# Side-chain edits in a minibinder against a Strongyloidea TTC21 domain

The site poses a problem of mixed chemistry: a binder must cover exposed hydrophobic side chains on a helical surface while accommodating nearby charges of both signs. The target is a tetratricopeptide repeat protein 21A/21B C-terminal ARM domain-containing protein from Strongyloidea, and the binder has 92 residues.

Target: MGVKDLTIFQSSIKAFEFLGYLREREQKFNDAAANYDDAWKLSRMRNPSIGYKLAYNLLKCKRLFDCIEVCHHVLKLYPTYPKIKKEIMDKARLSIRS

Starting design: PSLEEKKQLKVIKKIKKFLSKAAKQLEDILRKTTNPELADLVRMQLKLAREASDFMTKYGLNYSEDELKEIYEILKPIFTQGIKDLRKELAK

Predicted complex (target, then binder):
Amino acid sequence: MGVKDLTIFQSSIKAFEFLGYLREREQKFNDAAANYDDAWKLSRMRNPSIGYKLAYNLLKCKRLFDCIEVCHHVLKLYPTYPKIKKEIMDKARLSIRS
Amino acid sequence: PSLEEKKQLKVIKKIKKFLSKAAKQLEDILRKTTNPELADLVRMQLKLAREASDFMTKYGLNYSEDELKEIYEILKPIFTQGIKDLRKELAK
């Protein structure tokens, strides 16, 4: 049923997220963002935790417009999601102006 | 190489061998399926195996033997369960 389909996708989502984490730990932010982007899209852009991690790494590698777009998408679905506005989106906006 | 480096390299080799075996199994599934949705899932798992192997090559020595064993324990069920599920779908 839905569990069968989710099991296959969840395994891949977890793997991309884990590789993203490892690359983030190595400060390879653009590579990490690519892994989190794969996980984000597989989760149909509905997992705010993955969205946060993607946005964080996009900010770190200075992909500022992409970062803001992800933050907007997360906040559209989860308006009160912790930290994403203050810690990521506002920082990206400030970086664009400087 | 140091004794610690030899221990690290042994676990890295074990991880890469596991990933190579997983990739071969996934390639076999890809060759056998005519279902485009299943093929996309298999290609996704192949991408994961290749990226994990590349990570071990580039950065594996930055991790202790114990950390490498923990990484292996996380990766094993992801690929083992993924391949099991994909084989089930192939048999349908």
């Amino acid at each position: 049923m839905g569990v069968k389909d989710l099991t296959i996708f969840q395994s891949s989502i977890k793997a991309f997220e884990f590789l993203g984490y490892l690359r983030e730990r190595e400060q390879k932010f653009n590579d990490a963002a690519a892994n989190y982007d794969d996980a984000w899209k597989l989760s149909r852009m509905r997992n705010p935790s993955i969205g946060y991690k993607l946005a964080y790494n996009l900010l770190k590698c200075k992909r500022l417009f992409d970062c803001i777009e992800v933050c907007h998408h997360v906040l559209k679905l989860y308006p009160t999601y912790p930290k994403i506005k203050k810690e990521i989106m506002d920082k990206a906006r400030l970086s664009i102006r400087s | 190489p140091s004794l610690e480096e030899k221990k690290q390299l042994k676990v890295i080799k074990k991880i890469k061998k596991f990933l190579s075996k997983a990739a071969k199994q996934l390639e076999d599934i890809l060759r056998k399926t005519t279902n485009p949705e299943l093929a996309d899932l298999v290609r996704m798992q192949l991408k994961l195996a290749r990226e994990a192997s590349d990570f071990m090559t580039k950065y594996g020595l930055n991790y202790s033997e114990d950390e490498l064993k923990e990484i292996y324990e996380i990766l094993k069920p992801i690929f083992t369960q993924g391949i099991k599920d994909l084989r089930k779908e192939l048999a349908k």

All structures are predicted, and each outcome is computed from the modelled interface, not measured. Binder helices 2 and 3 face the target. Each step edits the baseline, meaning the best binder so far.

## 1. F55D/Y63M

With F55D/Y63M, the modelled interface deteriorates sharply, and no reliable pose emerges. In the baseline, Phe55 on helix 2 covers target Leu22, Arg23 and Glu26, while loop residue Tyr63 covers target Leu22 and Arg25 and hydrogen-bonds to Glu26. Losing both rings and introducing an acid near that glutamate may each contribute.

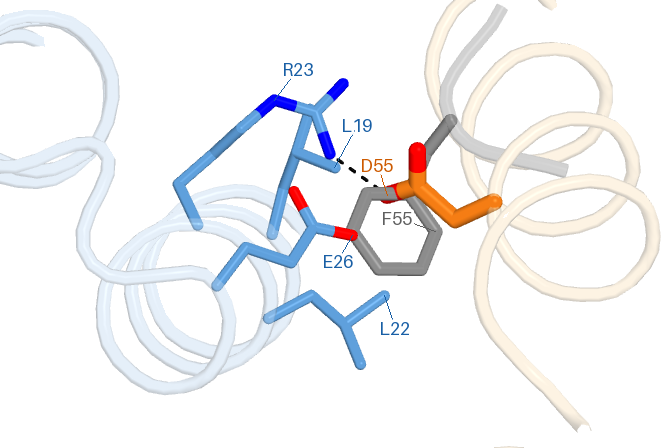
F55D with target Leu19, Leu22, Arg23 and Glu26; close-ups show the old side chain in gray, the new in orange and target residues in blue. Dashes in these pictures mark polar contacts in a single prediction; the text counts only contacts that most of the models share.

## 2. L41I/I78F

L41I/I78F gives a much poorer predicted binder. On helix 2, residue 41 keeps target Phe9 but exchanges Ile8 for Val3. On helix 3, Phe78 lies against target Ser11, Ser12 and Ala15, without the former backbone hydrogen bond to Ser11. Binder Ile71 and Leu75 lose target Phe18, suggesting that helix 3 is displaced.

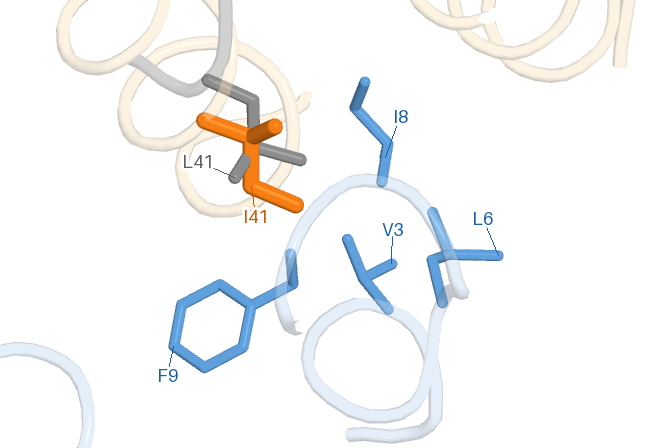
L41I with target Val3, Leu6, Ile8 and Phe9.

## 3. Y72L

Y72L leaves the modelled interface essentially unchanged, and the baseline stays. Neither side chain at this helix 3 position makes lasting contact with the target. Binder Asp85 loses its contact with target Ile8 at no evident cost.

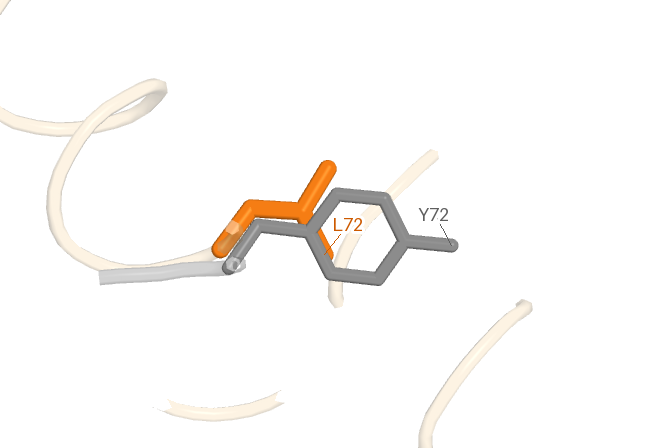
Y72L, with no target residue close enough to draw.

## 4. E67Q/D85L

After E67Q/D85L, the modelled interface deteriorates severely and the binder cannot be placed with confidence. Both positions lie on helix 3, where Glu67 forms a salt bridge with target Arg25 and Asp85 rests against target Ile8. Glutamine cannot supply the charge for that bridge, although this pair does not separate the two effects.

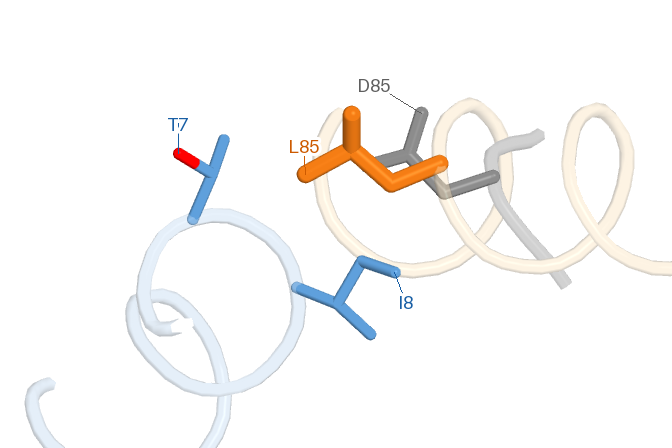
D85L with target Thr7 and Ile8.

## 5. L41F/Y63Q

The L41F/Y63Q variant is a poorer predicted binder. Phe41 trades target Phe9 for Val3 and Ser12. Gln63 hydrogen-bonds to target Arg25 but gives up the tyrosine's packing and its bond to Glu26. Binder Lys47 also loses its salt bridge to target Asp38, so the disturbance extends beyond the edited sites.

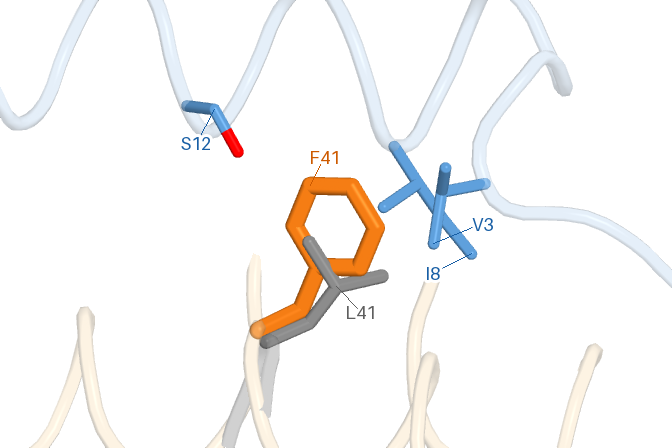
L41F with target Val3, Ile8 and Ser12, the old binder overlaid on the new pose.

## 6. K24R/N35D

K24R/N35D makes no appreciable difference to the modelled interface and is not retained. Binder positions 24, on helix 1, and 35, in a loop, have no persistent target contact before or after. Binder Leu41 loses target Ile8 without an apparent penalty.

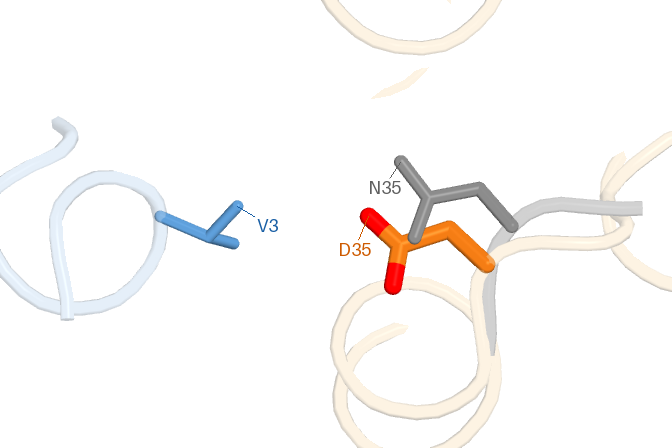
N35D with target Val3.

## 7. L48Y/F55L

L48Y/F55L produces a far poorer predicted binder. On helix 2, Tyr48 keeps the leucine's contacts with target Ser12, Ala15 and Phe16 and adds Leu19. However, Leu55 no longer reaches target Glu26, and binder Met44 loses target Phe16. Crowding at 48 and reduced coverage at 55 are both plausible causes.

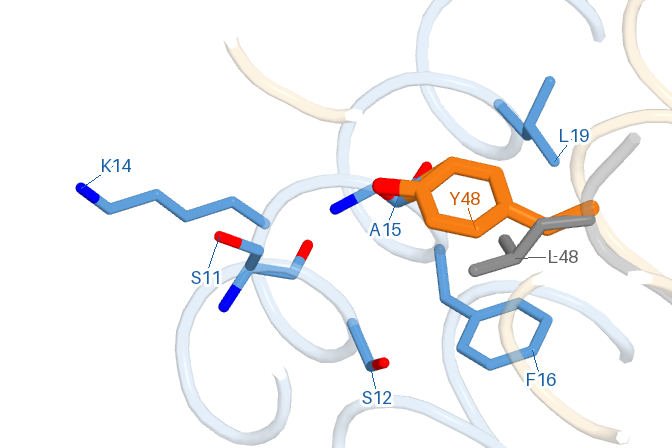
L48Y with target Ser12, Ala15, Phe16 and Leu19 among the surrounding residues.

## 8. K92R

With K92R, predicted binding is about the same, and the baseline stands. The binder's last residue keeps its positive charge and forms no stable target contact in either version.

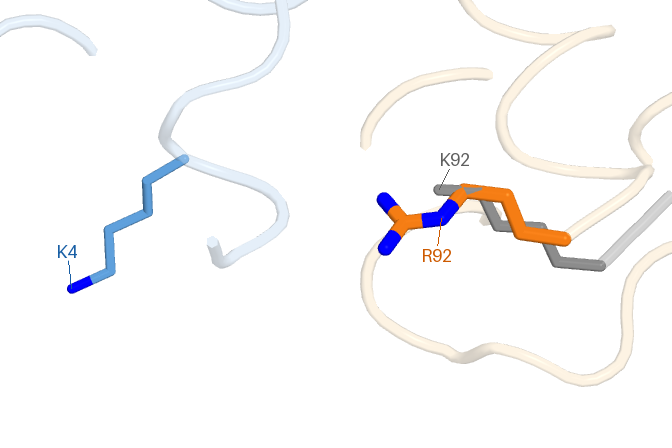
K92R with target Lys4.

## 9. E67L

E67L makes the modelled interface deteriorate drastically, leaving no dependable pose. Leucine cannot replace the salt bridge to target Arg25. This lone edit isolates the importance of binder Glu67, which probably anchors the beginning of helix 3.

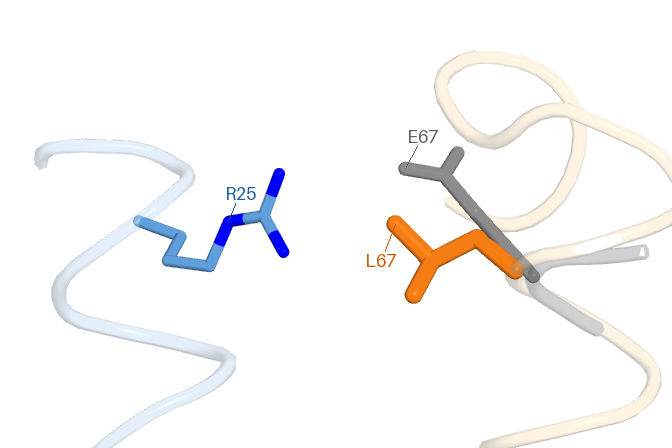
E67L with target Arg25.

## 10. E67W/D85N

E67W/D85N is a much poorer predicted binder, again without a trustworthy pose. Tryptophan removes the acid facing target Arg25, and asparagine neutralizes the position beside target Ile8. Given step 9, losing Glu67 could be sufficient to explain this.

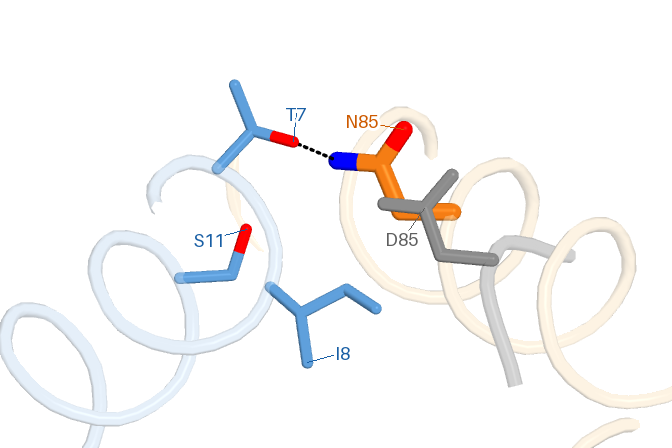
D85N with target Thr7, Ile8 and Ser11.

## 11. E67D/Q81T

The modelled interface deteriorates with E67D/Q81T, though a pose survives. On helix 3, Thr81 settles against target Thr7, which glutamine only grazes. Asp67 keeps the charge but forms no lasting bridge to target Arg25, and binder Tyr63 also loses that arginine. Aspartate, one methylene shorter than glutamate, probably lacks the reach.

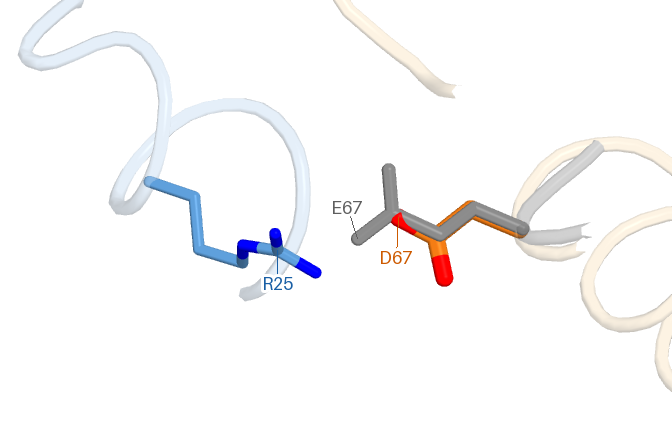
E67D with target Arg25.

## 12. K47H/L48F

For K47H/L48F, the modelled interface deteriorates so far that the pose becomes uncertain. Baseline Lys47, on helix 2, lies against target Phe16 and pairs with Asp38. Histidine is shorter and mostly neutral, while Phe48 adds bulk opposite target Ser12 and Ala15. Either edit could be responsible.

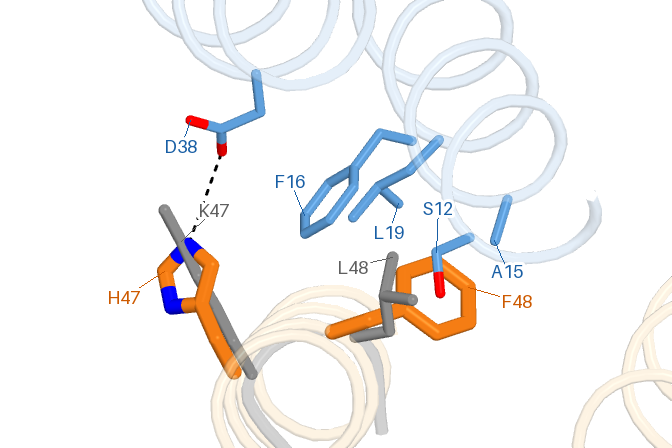
K47H/L48F with target Ser12, Ala15, Phe16, Leu19 and Asp38.

## 13. E51Q

E51Q is a better predicted binder and becomes the baseline. On helix 2, Glu51 bridges to target Arg23 but also sits near the like-charged Asp38. Glutamine gives up the bridge and keeps the hydrogen bond to target Asn35, and both it and binder Phe55 now contact target Leu19. Relief of repulsion and closer packing apparently outweigh the lost ion pair.

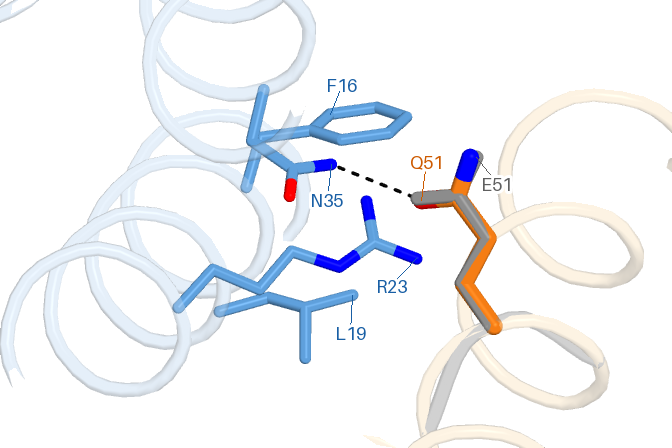
E51Q with target Phe16, Leu19, Arg23 and Asn35.

## 14. L48V/N62R

With L48V/N62R, the modelled interface improves greatly, and both edits carry forward. Val48 keeps target Ala15 and Phe16 and exchanges Ser12 for Leu19, while binder Met44 gains target Asp38. At the end of helix 2, Arg62 turns a hydrogen bond with target Glu26 into a salt bridge. Closer seating and charge pairing may both help.

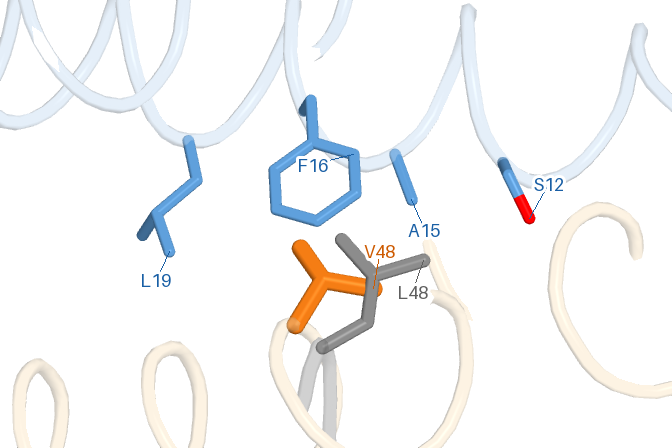
L48V with target Ser12, Ala15, Phe16 and Leu19.

## 15. V48L/I74M

V48L/I74M yields a markedly poorer predicted binder. Leu48 returns to target Ser12 and loses Leu19, and binder Met44 and Gln51 lose target Asp38 and Arg23, respectively. On helix 3, Met74 contacts target Phe18 as isoleucine does. The pattern suggests that leucine props helix 2 away, but the methionine may share the cost.

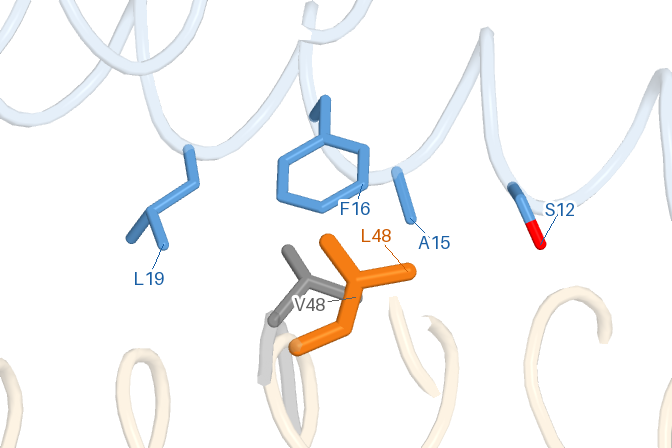
V48L with target Ser12, Ala15, Phe16 and Leu19.

## 16. M44T/I74M

The modelled interface deteriorates steeply with M44T/I74M. The short Thr44 on helix 2 keeps target Phe16 but misses Asp38 and Leu42, and binder Gln51 loses its hydrogen bond to target Asn35. Met74 adds target Tyr21 to Phe18. Lost reach at 44 is a plausible cause, but I74M appears in both this step and the previous one and cannot be excluded.

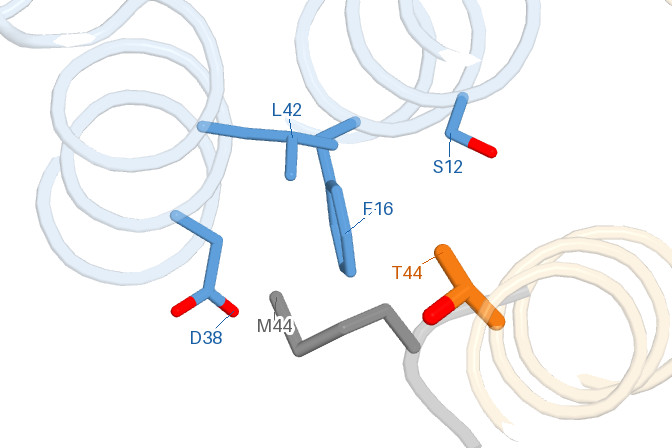
M44T with target Ser12, Phe16, Asp38 and Leu42.

## 17. V48A/E73Q

V48A/E73Q is a better predicted binder and replaces the baseline. Ala48 touches only target Phe16, but other binder residues gain: Gln45 meets target Ser11, Gln51 hydrogen-bonds to target Arg23, and Ile71 reaches target Leu22. The small alanine may let the helices settle closer. Position 73 on helix 3 has no sustained target contact either way, although an indirect effect of removing its charge remains possible.

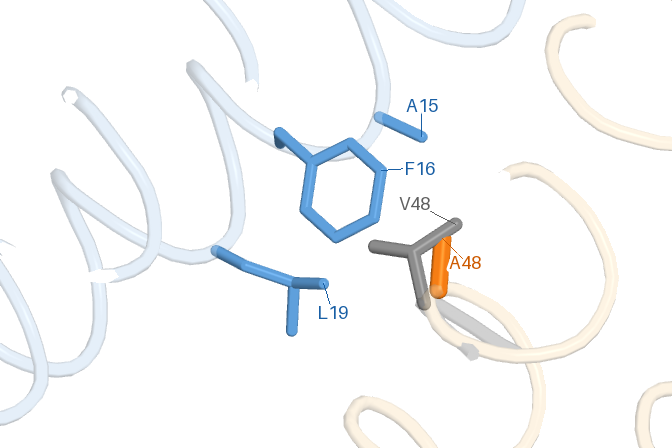
V48A with target Ala15, Phe16 and Leu19.

## 18. R62H

R62H leaves the modelled interface about level, so arginine stays. His62 still lies against target Glu26, with a hydrogen bond replacing the salt bridge, while binder Gln51 loses its packing against target Arg23. A full positive charge at 62 therefore appears dispensable.

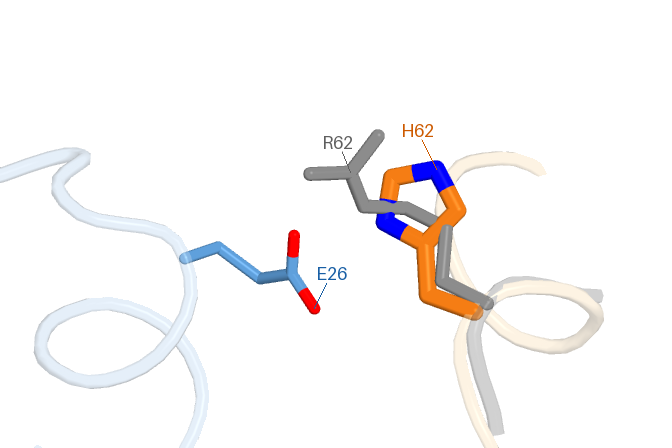
R62H with target Glu26.

## The final design and what the target favors

The best design comes from step 17 and carries L48A/E51Q/N62R/E73Q relative to the start. It is a far better predicted binder, with a confidently modelled interface.

Final design: PSLEEKKQLKVIKKIKKFLSKAAKQLEDILRKTTNPELADLVRMQLKAARQASDFMTKYGLRYSEDELKEIYQILKPIFTQGIKDLRKELAK

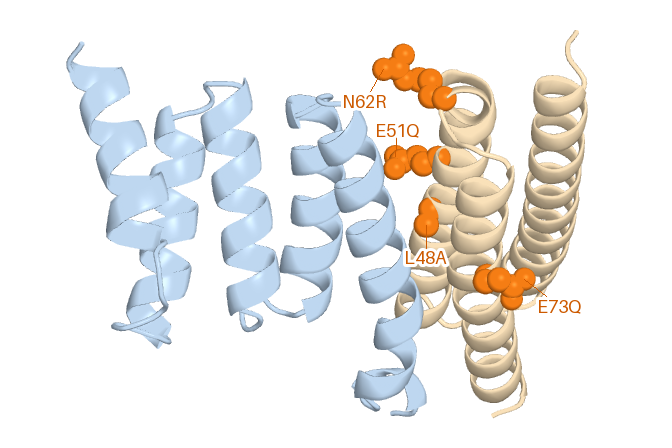
The final complex, with the target in pale blue, the binder in pale orange and side chains that differ from the start as orange spheres.

The predictions most clearly favor glutamate at binder position 67, paired with target Arg25, and neutral glutamine at 51, hydrogen-bonded to target Arg23 and Asn35. Evidence from paired edits favors a small residue at 48, opposite target Phe16, flanked by the long Met44 and Lys47, which reach target Asp38. Arginine or histidine at 62 serves target Glu26 about equally well.

Binder Phe55 and Tyr63 cover the target's Leu22-to-Glu26 stretch, Ile71, Ile74 and Leu75 surround target Phe18, Ile78 meets target Ala15, and Leu41 covers target Ile8 and Phe9. None of these is edited alone, but every variant that alters one is a poorer predicted binder.

The predictions argue against neutral or shorter side chains at 67, an acid at 51 beside target Asp38, and, less certainly, bulk at 48 or loss of the rings at 55 and 63. The edits tried at binder positions 24, 35, 72 and 92 offer no predicted gain.